# Nanobody substitutions against a HicB-like antitoxin

An aromatic residue at the end of a helix, a phenylalanine, marked the site on the target, a HicB-like antitoxin domain-containing protein. The starting nanobody contacted this helix and a nearby strand. All structures and outcomes were computed, and none was measured experimentally.

Target: MRQFLVSITKEDDFFIARCPELNVTSQGESLEEAEKNIKEAIELYIESFGVDDLPQKVSKPYITFVEVAHA

Starting nanobody: QVQLVESGGGLVQAGGSLRLSCAASGRTFSIDLMGWFRQAPGKEREIVGAITWSGIATYYADSVRGRVTISRDYAQNTVYLQMNSLKPEDTAVYYCAAFDRSRKKNGKGPDYWAYWGQGTQVTVSS

A model of the two together, with the target as the first chain:
Amino acid sequence: MRQFLVSITKEDDFFIARCPELNVTSQGESLEEAEKNIKEAIELYIESFGVDDLPQKVSKPYITFVEVAHA
Amino acid sequence: QVQLVESGGGLVQAGGSLRLSCAASGRTFSIDLMGWFRQAPGKEREIVGAITWSGIATYYADSVRGRVTISRDYAQNTVYLQMNSLKPEDTAVYYCAAFDRSRKKNGKGPDYWAYWGQGTQVTVSS
């Protein structure tokens, strides 16, 4: 089982899911729908191109949030 | 059976833009993905990008990242490839293809795709 990093942001009335490792983008009307849709898109990518075309696995990124003063 | 017909190819200057179209007909309800591939002289056919038949998800190859957009006109059964900031290395024959998971065959990359158009030439001059 391989993991892919996905980021999801709300843009207007939609949630946009992006997988930068594969350059796959999907969307949904809710966070849950966007997550489901990008998972299905990644699976279809793998089916249509084969596992040998996947990028080499790299270390998982460290992801955090920092607070800054704002205007 | 699915038939695919590309159009929109031609000669364009470097830095320019071009929009390719792929009209799909036949039993299009079986399609899972539509893709654009290209083949430059002396090179293997490579993926440019793909869109799910629903239009909800897209994929783009690293070589064209940020320069192409795939979109779909569901009412016309047509998929578009908008290419911007064209470079001489984008010169190739561009093929529309359709992936139907129920007709997937053994092989590699492009061999998994069941339906192909005839191709349209794109030439980018310096």

Numbering is sequential along each chain. Substitutions are in the binder, and each candidate was compared with the parent sequence, the best design up to that point.

## 1. L33->I + I56->V

L33 (CDR1) packed against target L44, while I56 (CDR2) touched target Q27 and hydrogen-bonded through its backbone to target S26. The pair was strongly disfavored by the calculation. No reliable pose emerged, so the cost of these conservative changes went unexplained.

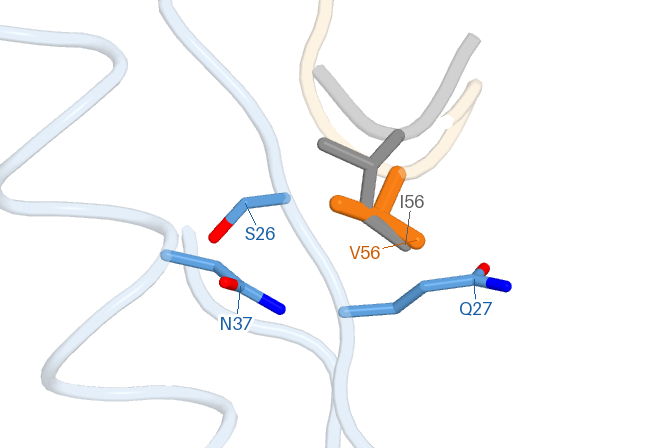
I56->V near target S26, Q27 and N37, with the old side chain gray, the new one orange and target residues blue. These views use one predicted model apiece and draw its polar contacts as dashes; a bond that most other predictions lack is treated as absent in the text.

## 2. R101->Q + G109->E

In CDR3, R101 formed a salt bridge with target E47, and G109 grazed target S48 and F49. This candidate ranked far lower. Its placement was uncertain, but losing a positive charge and adding a negative one probably suited the acidic helix poorly.

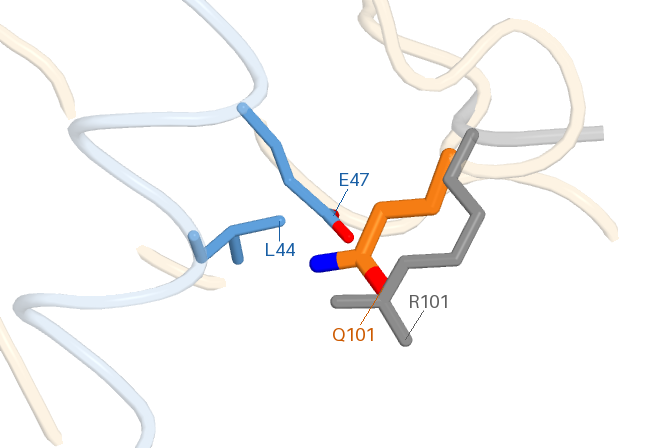
R101->Q near target L44 and E47, overlaid on the parent's pose.

## 3. T52->A + R101->Y

T52 (CDR2) brushed target L44, and R101 paired with target E47. The substitutions were predicted to be highly deleterious and gave no dependable pose. Tyrosine cannot form a salt bridge, although T52->A may also have contributed.

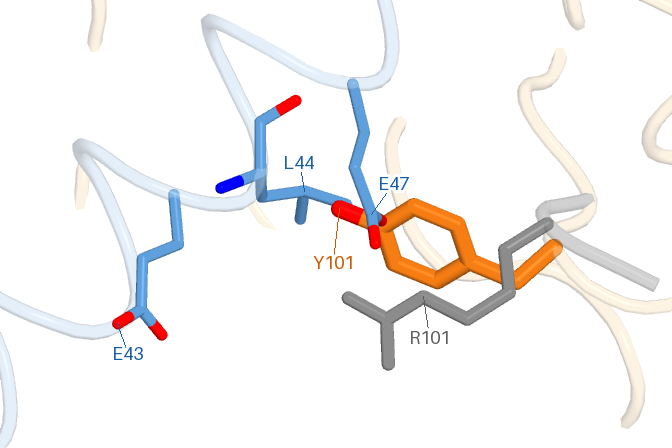
R101->Y near target E43, L44 and E47, overlaid on the parent's pose.

## 4. A57->F + F99->R

A57 (CDR2) lay against target S26, and F99 (CDR3) covered target L44, E47 and S48. The calculation disfavored this candidate heavily. Its pose was unresolved; phenylalanine may have crowded the strand, or arginine may have replaced a ring's flat packing surface poorly.

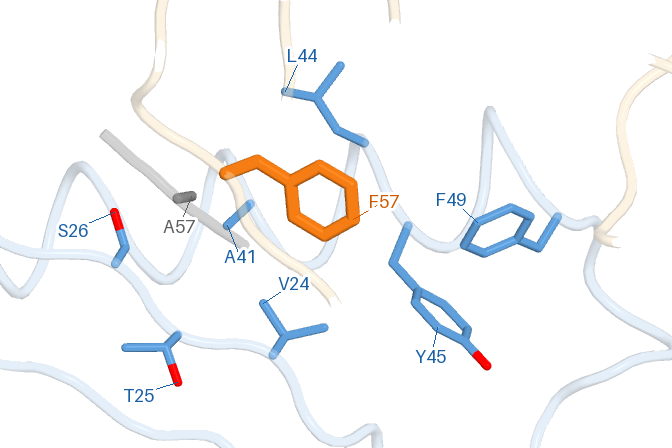
A57->F with target V24, T25, S26 and neighboring helix residues.

## 5. L33->V + T58->S + Y112->V

L33 touched target L44, T58 (CDR2) paired backbones with target T25, and Y112 (CDR3) rested on target S48 and F49. Together they greatly underperformed in silico. No credible pose was found, though three smaller side chains plausibly offered too little packing.

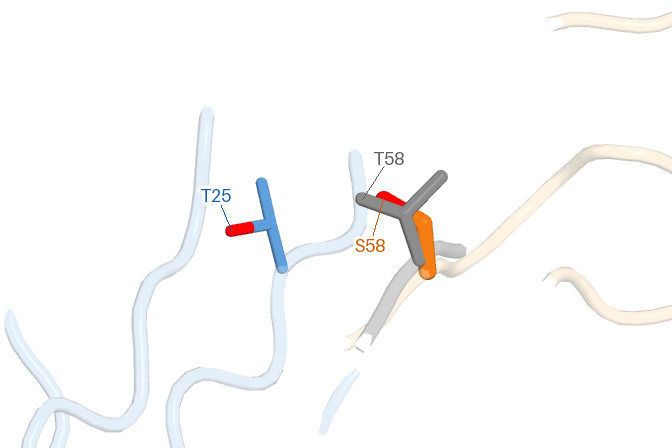
T58->S beside target T25.

## 6. Y59->F + F99->N + K104->S

Y59 (CDR2) contacted target L22, V24 and Y45, F99 lay on the helix, and K104 (CDR3) hydrogen-bonded to the backbone of target E47. The candidate ranked lower. Without a trustworthy pose, the lost hydroxyl, ring and charge all remained possible causes.

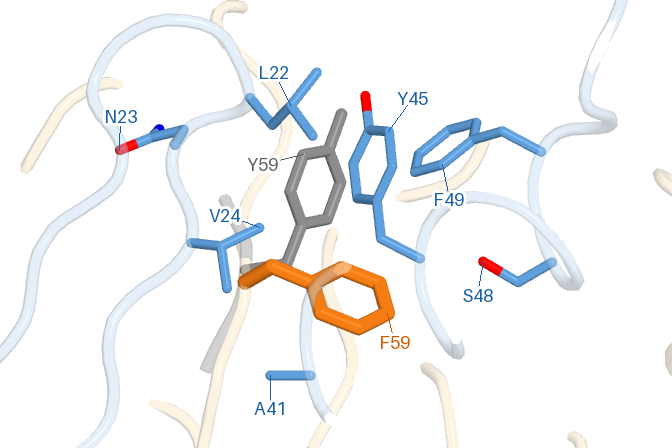
Y59->F among target residues including L22, V24 and Y45.

## 7. I56->V + Y112->R

I56 sat against target S26 and Q27, and Y112 against target S48 and F49. This pair was predicted to stabilize the complex and became the parent sequence.

V56 paired backbones with target Q27 and touched target N37. R112 kept the tyrosine's contacts, reached target G50 and hydrogen-bonded to the backbone of target E47, a bond that K104 lost. G109 gained a backbone bond to target F49, and R101 replaced F99 against target L44. Arginine probably suited the exposed carbonyls at the helix end, although neither substitution was tested alone.

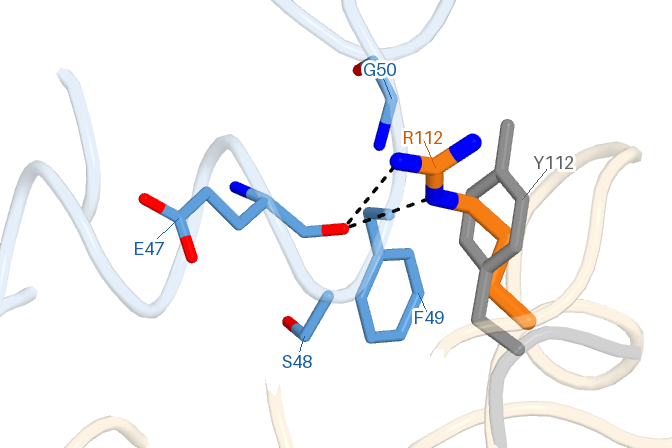
Y112->R beside target E47, S48, F49 and G50.

## 8. A57->S + F99->Y

A57 touched target S26, while F99 lay over target E47 and S48. The candidate outperformed its parent in silico, and both substitutions were carried forward.

Packing at both positions persisted, and S57 hydrogen-bonded to target S26 and Y99 to target E47, though D32 (CDR1) loosened from target L44. Each added hydroxyl apparently found a polar partner with little change in shape, but their contributions could not be separated.

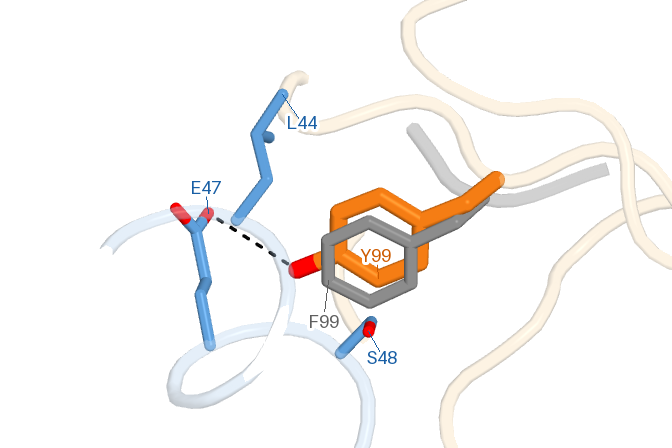
F99->Y beside target L44, E47 and S48.

## 9. F29->D + D32->Y

In CDR1, F29 had no persistent target contact, and D32 only skimmed target L44. The change was predicted to be neutral and was not kept. D29 made no lasting contact, Y32 packed on target L44, and the backbone of framework Y60 gained a hydrogen bond to target N23. These additions brought no evident net benefit.

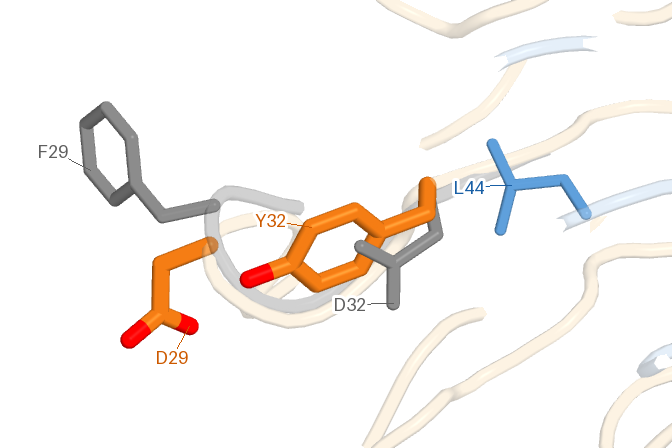
D32->Y and F29->D, shown with target L44.

## 10. L33->I + R101->L

Both L33 and R101 touched target L44, and R101 also paired with target E47. A sharp destabilization of the complex was predicted, with no reliable pose. Like glutamine and tyrosine, leucine lacked the charge for that salt bridge, though the branching of I33 might also have mattered.

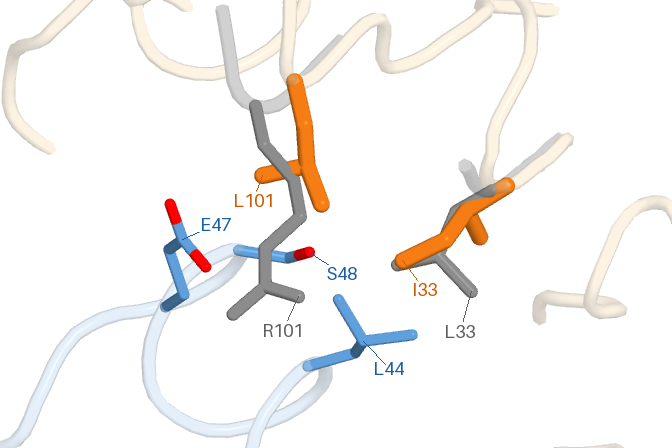
R101->L and L33->I near target L44, E47 and S48.

## 11. L33->A + S57->A

L33 packed against target L44, and S57 hydrogen-bonded to target S26. The candidate ranked far below its parent. A33 scarcely reached L44, and A57 touched S26 without the bond. R101 also left L44, and W113 (CDR3) lost its hydrogen bond to the backbone of target S48. The smaller side chains seemingly loosened the wider interface.

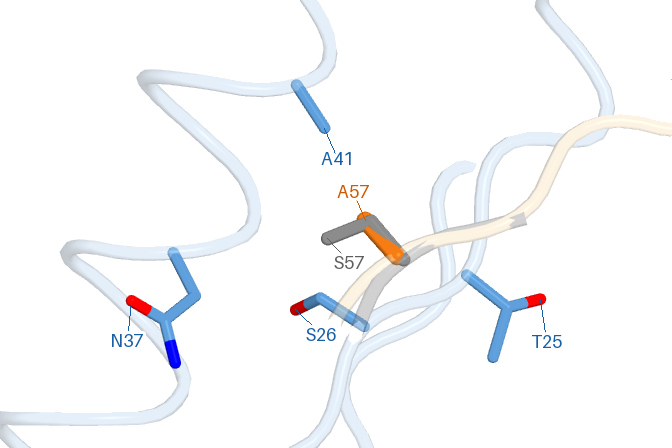
S57->A near target T25, S26, N37 and A41.

## 12. S57->D + R112->F

S57 bonded to target S26, while R112 lay along target S48, F49 and G50 and bonded to the backbone of target E47. The pair was predicted to be severely deleterious. No pose was convincing; aspartate may have fitted a tight space poorly, and phenylalanine's side chain cannot donate a hydrogen bond.

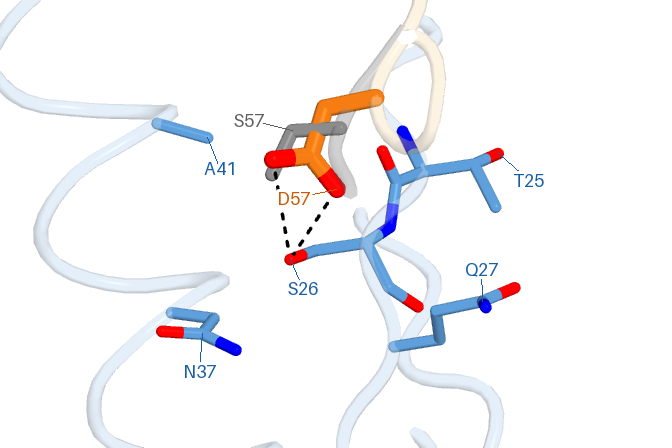
S57->D near target S26 and its neighbors T25, Q27, N37 and A41.

## 13. S57->V + Y99->S

S57 and Y99 hydrogen-bonded to target S26 and E47, respectively. This candidate underperformed badly in silico and could not be placed with confidence. Valine added bulk without a hydroxyl, and serine was probably too short to substitute for tyrosine.

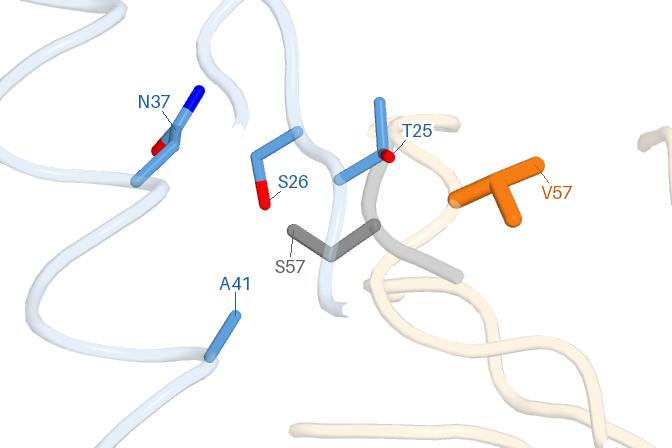
S57->V near target T25, S26, N37 and A41.

## 14. L33->I + Y99->M

L33 contacted target L44, and Y99 covered target E47 and S48. The calculation strongly disfavored the pair, leaving the pose undetermined. Methionine offered neither ring nor hydroxyl, but I33, which had appeared only in poorly ranked candidates, could equally have been responsible.

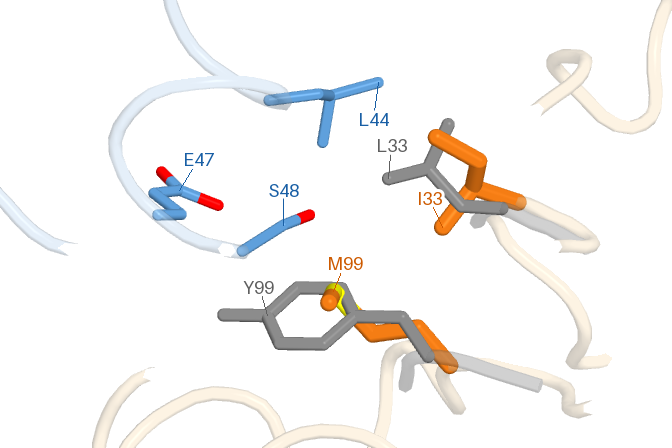
Y99->M and L33->I near target L44, E47 and S48.

## 15. F29->D + Y59->W + R103->G

Y59 touched target L22, N23, V24 and Y45, whereas F29 and R103 (CDR3) had no stable target contacts. The combination was predicted to be beneficial and became the parent sequence.

W59 packed against target V24, L44, Y45 and F49, while D29 and G103 made no steady contact. Y60 gained a backbone hydrogen bond to target N23, framework D62 lost its bond to that residue, and W113 left target F49. The larger ring plausibly filled the hydrophobic surface between strand and helix, although the other substitutions may have acted indirectly.

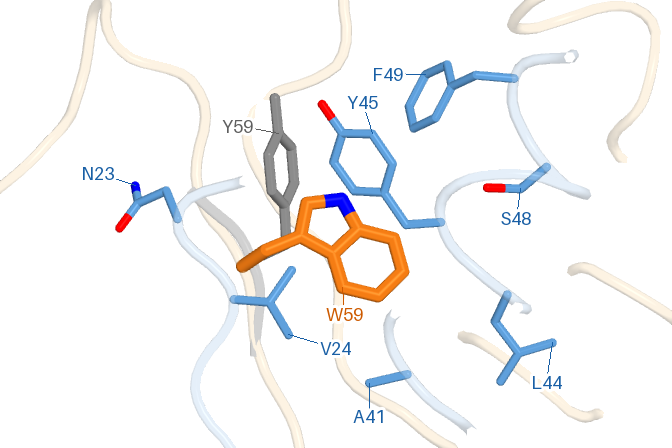
Y59->W among target residues including V24, L44, Y45 and F49.

## 16. W59->Q + K108->R

W59 spanned target V24, L44, Y45 and F49, and K108 (CDR3) formed a salt bridge with target D52. The candidate ranked much lower. R108 preserved the bridge and L33 gained contact with L44, but Q59 touched only the helix residues and lost V24. A smaller, polar side chain on this hydrophobic surface was the likelier cause.

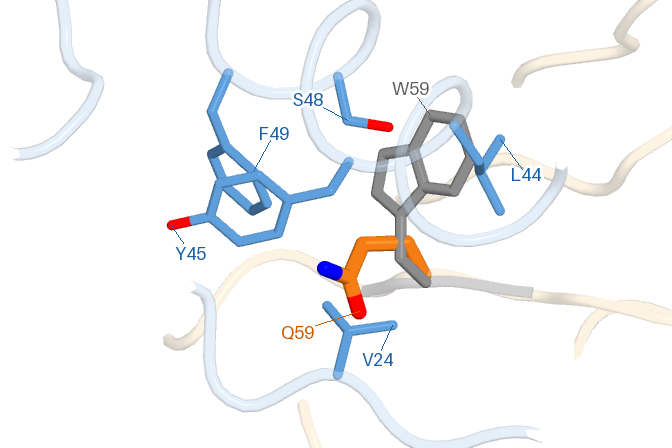
W59->Q near target V24, L44, Y45, S48 and F49, with the parent overlaid on the new pose.

## What the predictions favored

Candidate 15 was the best overall, ranking far above the start with a moderately confident predicted interface. It carried F29->D + I56->V + A57->S + Y59->W + F99->Y + R103->G + Y112->R.

Final nanobody: QVQLVESGGGLVQAGGSLRLSCAASGRTDSIDLMGWFRQAPGKEREIVGAITWSGVSTWYADSVRGRVTISRDYAQNTVYLQMNSLKPEDTAVYYCAAYDRSGKKNGKGPDRWAYWGQGTQVTVSS

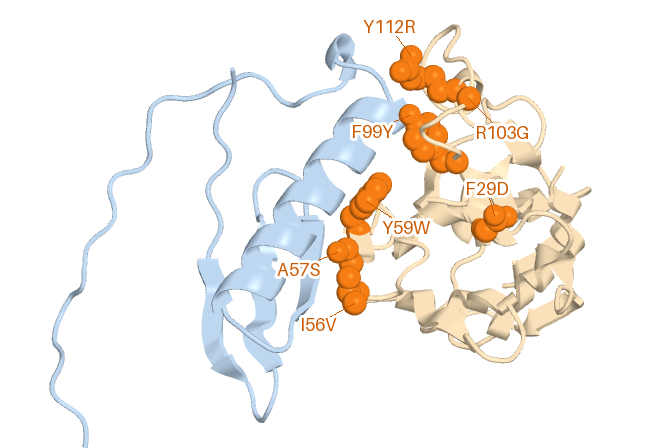
The final complex, with the target pale blue, the binder pale orange and side chains differing from the start as orange spheres.

Along the target strand, the predictions favored backbone pairing from binder V56 and T58 to target Q27 and T25, with a small hydroxyl-bearing residue at binder position 57 facing target S26. A large aromatic at binder position 59 suited the hydrophobic patch of target V24, L44, Y45 and F49.

The acidic helix was best matched by binder Y99 bonding to target E47, binder R101 bridging target E43 and E47, and a positive charge at binder position 108 opposite target D52. Binder R112, W113 and G109 hydrogen-bonded to the backbone at the helix end.

The calculations argued against removing the charge at binder position 101, losing the ring at 59 or 99, enlarging 57 beyond serine, or replacing L33, even though that leucine was not a steady contact in the final model. Because every candidate combined substitutions, these preferences remained inferences.